The surface this antibody Fv covers combines a helical face with a neighbouring strand and loop. It belongs to a Rhodobacterales phage tail assembly chaperone protein (E, or 41 or 14).

Target sequence: MAHTETYTLEYPFTHKGEEVTELTIRRPKMRDLKKFEAIKDKMKKSFTMLSDLAEIGPDTVEELDPVDFNAASVMIAGFLGVSEEEIQKISGQFPSS

Starting Fv: VH: QVQLVQSGAEVKKPGSSVKVSCKASGGTLIVIEISWVRQAPGQGLEYLGWIGLVNGMTKYNEKFKGRVTITADKSTSTAYMELSSLRSEDTAVYYCARIDLSLGKLTPFKYWGQGTMVTVSS VL: DVVMTQSPLSLPVTLGQPASISCRSSQSLLSSNGVNYLYWFQQRPGQSPRRLIYKASNLASGVPDRFSGSGSGTDFTLKISRVEAEDVGVYYCMQALQFPYTFGQGTKLEIK

Computed backbone of the complex, before any changes:
């Protein structure tokens, strides 16, 4: 059985007639890691990781509130065994404004 | 213990800038966002903007367009708000507040900094 | 911007009596999935805001159950069933549906 974690959306939404209130995020397999490492654009990588591991379409990912996208990204990093510091590298950099 | 500690009070002249810090610490909570809110003396609360701590994404209230910059240093768990081209009406207490993640759910605005008084006087 | 209007702006109350504060928004805060993005905060004299109610009717952790929130859409109410001396302060509603998030003007609660 695959291990999963559930994230409850702060801003649930309806997309194409379906209500999205939570994300069920599965643990990645090595196939997933190889796919993600091949993606060079950091934003595209983040979207693909969430789309694949939460098993939702890319268009559904686009409807997420940024706070929910960011929270889910932290949970995915937890599955990848990365620290909070390493999450910066995967999702993008700050503070440089 | 969950904390948000802000830098000390500042007195500034019109036309200058101020940078207020907000350091998050404590507990098992993961800070997802830091928000900035101000309160002029005897007035209500006004939202300035936020920064996402995972990816550095920011959003600013258009009222402060071009004058507010919010940044963060993840290594020190510190957010910064800089307000430029100061005017007397920018005299206010500036607060930070956080959005936390715990057990697969967000807790918005439970924890606030103590506030930083910024006085702009000629 | 969504305009939030509170009533009354000043609320003198006798200890032990109920208090009621109204908040109106210029646009509905009810999302398509039935959630109202309305918060209530308490600011005691000289202190930072404290979260009382989130999503219109949910009591925040550590807040006494004499506080309650109700309403939907554009009309919301904060109630205190029995006012205590420690309840003195300014009460704010805030909408968190549409950025920038906006606050009501505040309601100053005082003991008569």
């Amino acid at each position: 059985m695959a291990h999963t974690e559930t994230y409850t959306l702060e801003y649930p939404f309806t997309h194409k007639g379906e209500e999205v209130t939570e994300l069920t995020i599965r643990r990645p397999k090595m196939r997933d890691l190889k796919k993600f490492e091949a993606i060079k654009d950091k934003m595209k990588k983040s979207f693909t990781m969430l789309s694949d591991l939460a098993e939702i379409g890319p268009d559904t990912v686009e409807e997420l509130d940024p706070v929910d996208f960011n929270a889910a990204s932290v949970m995915i990093a937890g599955f990848l065994g990365v620290s909070e510091e390493e999450i910066q590298k995967i999702s993008g950099q700050f503070p440089s404004s | 213990q969950v904390q948000l500690v802000q830098s000390g009070a500042e007195v500034k002249k019109p036309g200058s800038s101020v940078k207020v810090s907000c350091k998050a610490s404590g507990g098992t909570l993961i800070v997802i966002e830091i928000s900035w809110v101000r309160q002029a003396p005897g007035q209500g609360l006004e939202y300035l903007g936020w920064i996402g701590l995972v990816n550095g994404m920011t959003k600013y209230n258009e009222k402060f367009k071009g004058r507010v910059t919010i940044t963060a240093d993840k290594s020190t768990s510190t957010a910064y708000m800089e307000l430029s081209s100061l005017r007397s009406e920018d005299t206010a207490v500036y607060y930070c507040a956080r959005i936390d993640l715990s057990l697969g759910k967000l807790t918005p605005f439970k924890y606030w900094g103590q506030g930083t008084m910024v006085t702009v006087s000629s | 911007d969504v305009v939030m209007t509170q009533s009354p702006l000043s609320l003198p109350v006798t200890l032990g009596q109920p208090a009621s504060i109204s908040c109106r928004s210029s646009q509905s805060l009810l999302s398509s999935n039935g959630v109202n993005y309305l918060y209530w905060f308490q600011q005691r004299p000289g202190q930072s805001p404290r979260r009382l109610i989130y999503k219109a009717s949910n009591l925040a952790s550590g807040v006494p159950d004499r506080f309650s929130g109700s309403g939907s859409g554009t009309d919301f109410t904060l109630k205190i069933s029995r006012v205590e001396a420690e309840d003195v302060g300014v009460y704010y509603c805030m909408q968190a549906l549409q950025f920038p998030y906006t606050f009501g003007q505040g309601t100053k609660l005082e003991i008569k």

All structures and binding outcomes here are computed, not measured. Numbering is sequential along each chain. Each mutant is built on and compared with the reference, the best design so far.

Assume light-chain K55->H + Y101->I is introduced, replacing a salt bridge to target E10 and a hydrogen bond to target Y11. Is binding predicted to drop? Yes, sharply, and no reliable pose emerges. Histidine is shorter than lysine and mostly neutral, and isoleucine has no hydroxyl, so both polar links are probably lost.

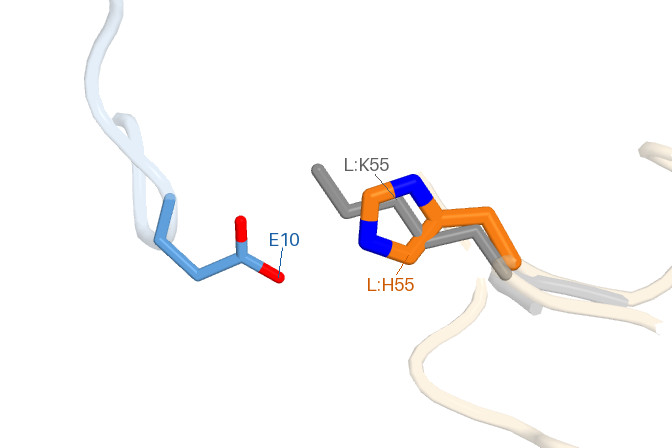
Light-chain K55->H on the reference pose, with the old side chain gray, the new one orange and target E10 blue. In every panel, a dashed line is a polar contact in that particular model; the text follows the consensus of the predictions, so the two can differ.

Heavy-chain I32 rests against target N70, A71 and V74, and heavy-chain V54 against target I87. Does I32->Q + V54->M weaken or strengthen the predicted association? It weakens it greatly, leaving the placement uncertain. Polar glutamine may suit this largely nonpolar patch poorly, though the longer methionine could also contribute.

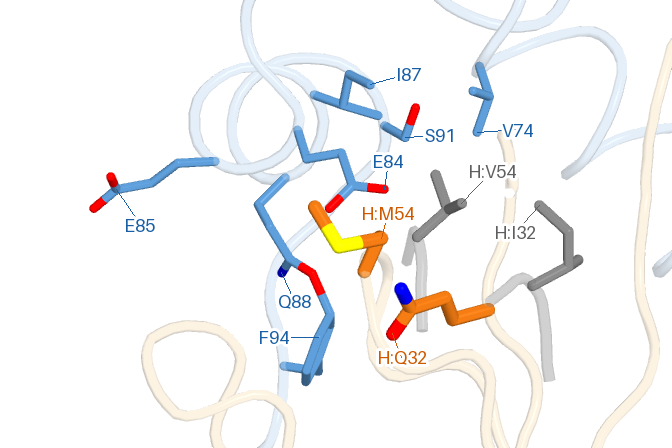
Heavy-chain I32->Q + V54->M on the reference pose, with target V74, I87 and F94.

If the reference acquires heavy-chain G52->Q, where glycine only grazes target N70 and F94, which way does predicted binding move? Steeply downward, with no dependable pose. Glycine's small size or backbone flexibility probably lets CDR-H2 sit close to the helix.

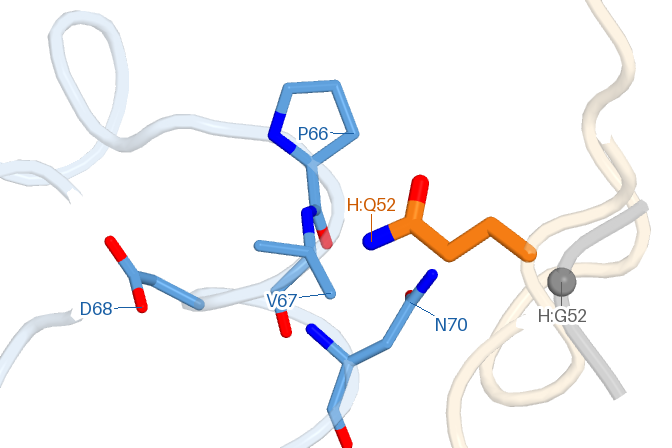
Heavy-chain G52->Q on the reference pose, near target P66, V67 and N70.

Heavy-chain L101 contacts target Y7, A71 and V74, while heavy-chain L106 contacts target Y7, E10, V67 and A71. With L101->V + L106->F, is binding predicted to fall? Yes, a long way, and the complex is poorly defined. Both positions stay hydrophobic, which suggests that reach and shape matter too.

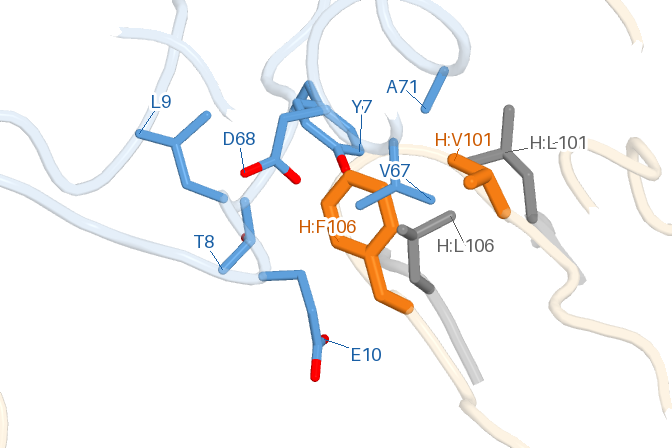
Heavy-chain L101->V + L106->F on the reference pose, near target Y7, E10 and A71.

Light-chain N33 and Y37 hydrogen-bond to the target backbone at P12 and E10, and lie against target P12 and Y11, respectively. Does N33->K + Y37->W weaken or strengthen modelled binding? It weakens it severely, and no convincing pose remains. The larger side chains probably cannot reproduce those hydrogen bonds.

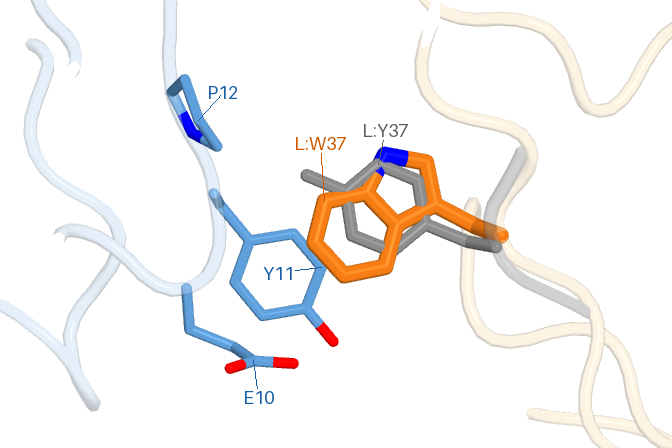
Light-chain Y37->W on the reference pose, beside target E10, Y11 and P12.

Heavy-chain L106->G + light-chain Y37->S replaces the leucine touching target Y7, E10, V67 and A71 and the tyrosine touching target E10 and Y11. Where is binding expected to move? Far downward, without a settled pose. Shortening both side chains probably removes useful packing, though their shares cannot be separated.

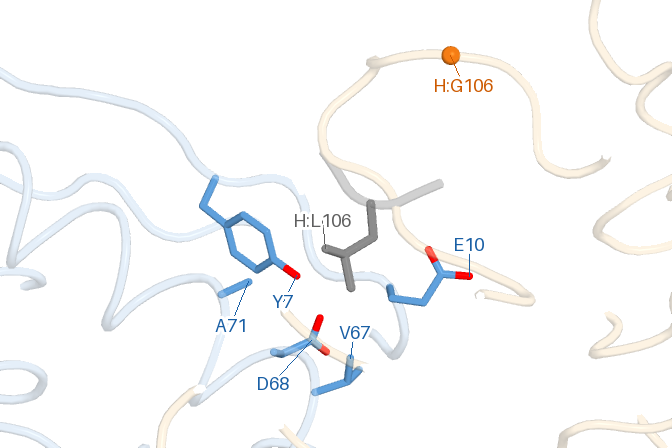
Heavy-chain L106->G on the reference pose, with target Y7, E10, V67 and A71.

Assume heavy-chain G52->R + L53->Y is introduced, where glycine skims target N70 and F94 and leucine leans on that same F94. Is binding predicted to drop? Yes, heavily, and the Fv cannot be placed reliably. Arginine may crowd the site, as glutamine seems to; the tyrosine's effect is unknown.

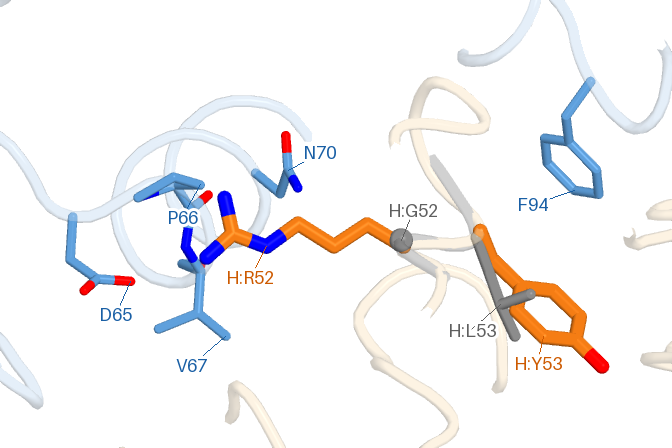
Heavy-chain G52->R + L53->Y on the reference pose, near target V67, N70 and F94.

Heavy-chain E33 touches target V67, while light-chain S31 has no consistent partner. Does E33->I + S31->Y weaken or strengthen the predicted association? It strengthens it, and this mutant becomes the reference. The isoleucine meets target V67 and N70, plausibly suiting the valine better than a charge does. The tyrosine covers target Y11 and P12 and hydrogen-bonds to the P12 backbone. Either mutation could help. The pose also shifts: light-chain Y37 gains packing against target E10, while heavy-chain I30, A72 and I99 lose theirs against target V74, F94 and V67, respectively.

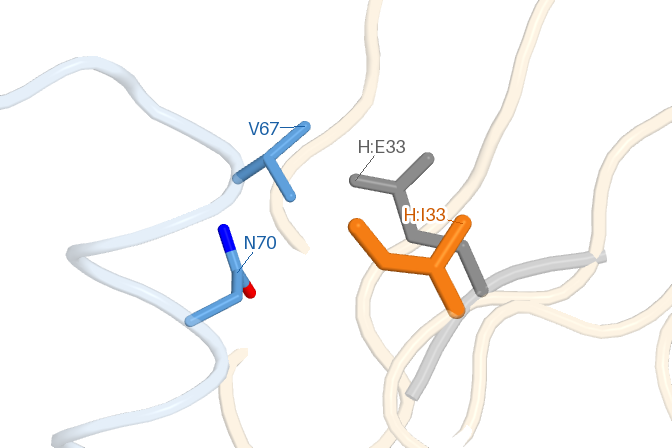
Heavy-chain E33->I beside target V67 and N70.

Heavy-chain G52 now brushes target N70, and heavy-chain G104 shares a backbone hydrogen bond with target T8. Which way does G52->K + G104->P move predicted binding? Sharply downward, with no trustworthy pose. Lysine may crowd the helix, while proline restricts the backbone and lacks an amide hydrogen for pairing with the strand.

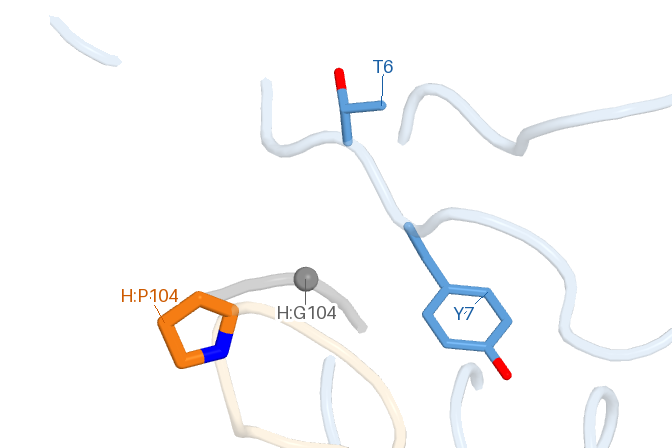
Heavy-chain G104->P on the reference pose, near target T6 and Y7.

Assume light-chain Y31->S is introduced, removing the ring against target Y11 and P12 and its hydrogen bond. Is binding predicted to drop? Yes, greatly. Serine makes no lasting contact and the pose shifts. Heavy-chain I30 meets target I87, heavy-chain L101 trades target M75 for V74, and heavy-chain K74 approaches the like-charged target K42. The tyrosine appears to steady this reference's orientation, and it stays.

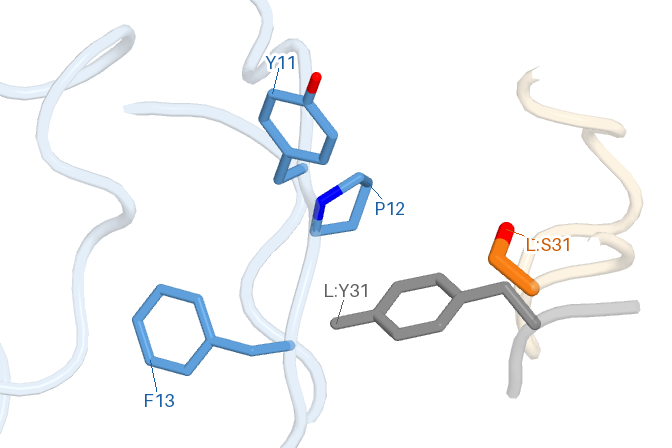
Light-chain Y31->S beside target Y11, P12 and F13.

Heavy-chain G104->Y + light-chain Y31->F alters the glycine bonded to target T8 and the tyrosine against target Y11 and P12. Does it weaken or strengthen computed binding? It weakens it drastically, leaving the pose unresolved. Phenylalanine lacks the hydroxyl for bonding to target P12, and a ring in place of glycine may obstruct pairing with the strand.

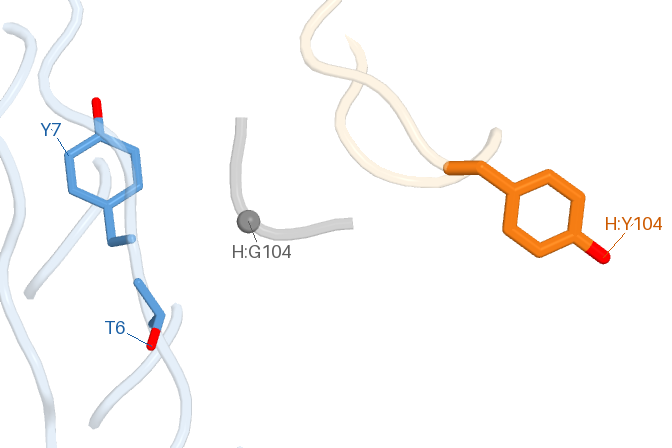
Heavy-chain G104->Y on the reference pose, near target T6 and Y7.

If the reference acquires heavy-chain I32->V, where isoleucine contacts target N70, A71 and V74, which way does predicted binding move? Upward, and the mutation is carried forward. Valine keeps the same partners, and heavy-chain L106 gains contact with target A71. A slightly smaller nonpolar side chain may let the loops settle better against the helix.

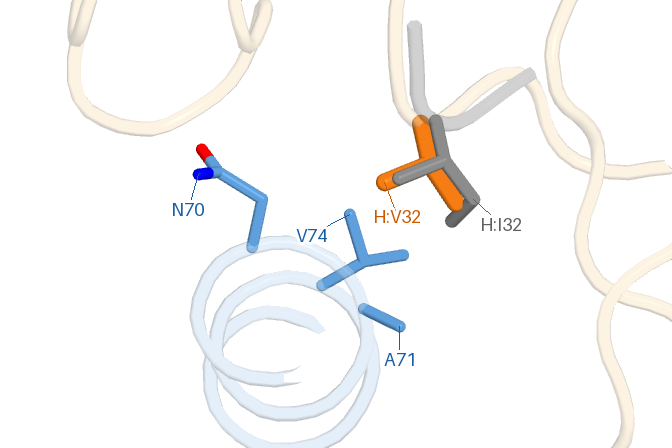
Heavy-chain I32->V with target N70, A71 and V74.

Assume heavy-chain G56->A is introduced at a position with no regular target contact. Is binding predicted to drop? No, it stays about level, and the reference keeps glycine. Alanine only grazes target K42, apparently too peripheral a contact to matter.

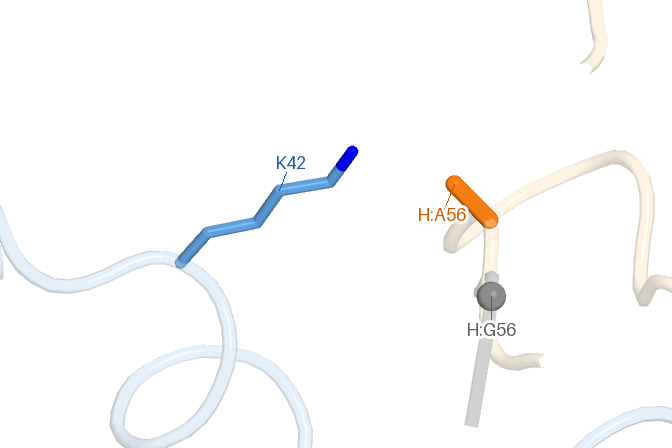
Heavy-chain G56->A near target K42.

Heavy-chain I30 skims target V74, and heavy-chain I33 sits against target V67 and N70. Does I30->L + I33->Y weaken or strengthen the modelled association? It weakens it greatly, and no clear binding mode emerges. Tyrosine may be too bulky against the helix, though the leucine could share responsibility.

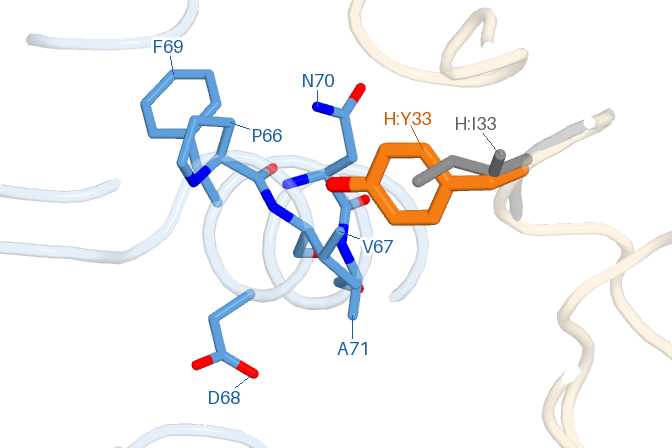
Heavy-chain I33->Y on the reference pose, near target V67, N70 and A71.

Suppose the reference, now carrying heavy-chain V32, acquires light-chain Y31->S, giving up the tyrosine's contacts with target Y11 and P12. Where does predicted binding move? Probably nowhere; it stays about flat, and the reference is unchanged. Serine again finds no steady partner. Since the same mutation is costly alongside heavy-chain I32, valine may make the pose less dependent on the tyrosine, though the contacts do not show how.

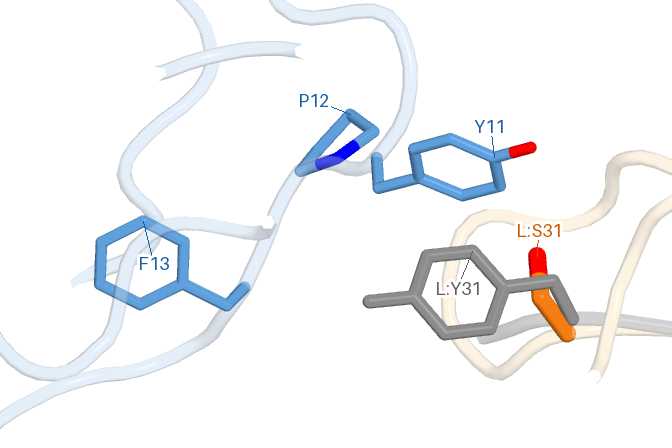
Light-chain Y31->S with target Y11, P12 and F13.

Assume heavy-chain G104->Y + L106->I is introduced, where glycine bonds to target T8 and leucine contacts target Y7, E10 and A71. Is binding predicted to drop? Yes, steeply. In a shifted pose, tyrosine merely brushes target N70 and S91, isoleucine has no stable contact, and heavy-chain W50 loses target V67. CDR-H3 seems to lose its hold on the strand, through either mutation or both.

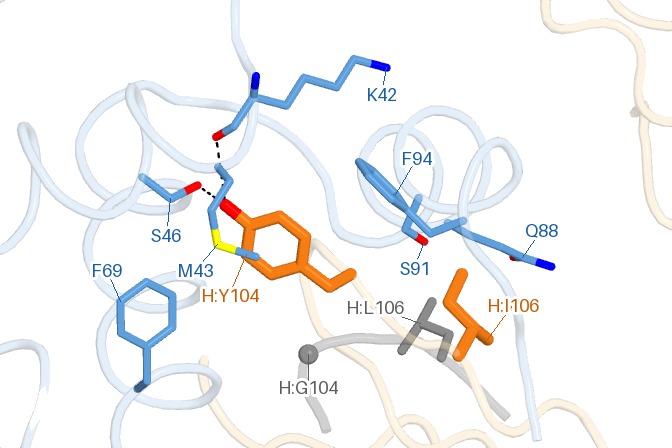
Heavy-chain G104->Y + L106->I, with the reference laid onto the new pose and target K42, F69, S91 and F94 shown.

The best design overall carries heavy-chain I32->V + E33->I and light-chain S31->Y. It is predicted to bind far better than the start, with a confidently modelled interface.

Its sequence: VH: QVQLVQSGAEVKKPGSSVKVSCKASGGTLIVVIISWVRQAPGQGLEYLGWIGLVNGMTKYNEKFKGRVTITADKSTSTAYMELSSLRSEDTAVYYCARIDLSLGKLTPFKYWGQGTMVTVSS VL: DVVMTQSPLSLPVTLGQPASISCRSSQSLLYSNGVNYLYWFQQRPGQSPRRLIYKASNLASGVPDRFSGSGSGTDFTLKISRVEAEDVGVYYCMQALQFPYTFGQGTKLEIK

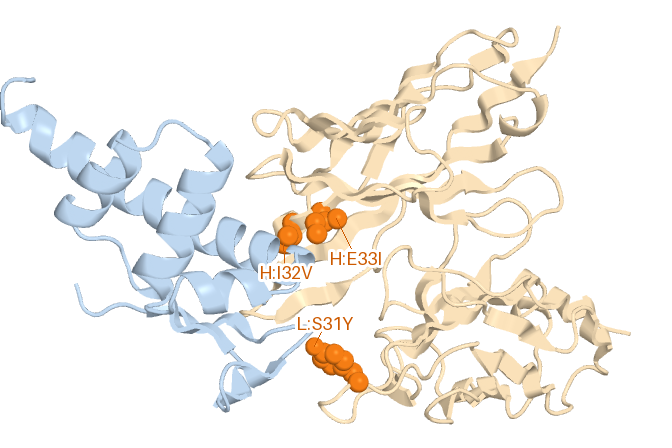
The whole final complex, with the target pale blue, the binder pale orange and side chains that differ from the start as orange spheres.

On the target's helical face, the predictions favor compact nonpolar side chains: heavy-chain V32 and I33 against target V67, N70, A71 and V74. Heavy-chain W50, V54 and M57 extend that packing, and heavy-chain N55 hydrogen-bonds to target N70. Along the strand, they favor heavy-chain G104 paired with target T8, flanked by heavy-chain L101 and L106 against target Y7.

At the target's E10 to P12 loop, they favor aromatic and polar partners. Light-chain Y31 and Y37 supply rings and hydrogen bonds, although the need for Y31 depends on context. Light-chain K55 supplies a positive charge, with light-chain N33 and A96 completing the contacts.

The clearest thing to avoid is a long side chain replacing heavy-chain G52. Paired mutations also argue, less directly, against bulk at heavy-chain 33 or 104, proline at 104, polarity at heavy-chain 32, reshaping the CDR-H3 leucines that meet target Y7, and disturbing the light chain's polar links to the loop.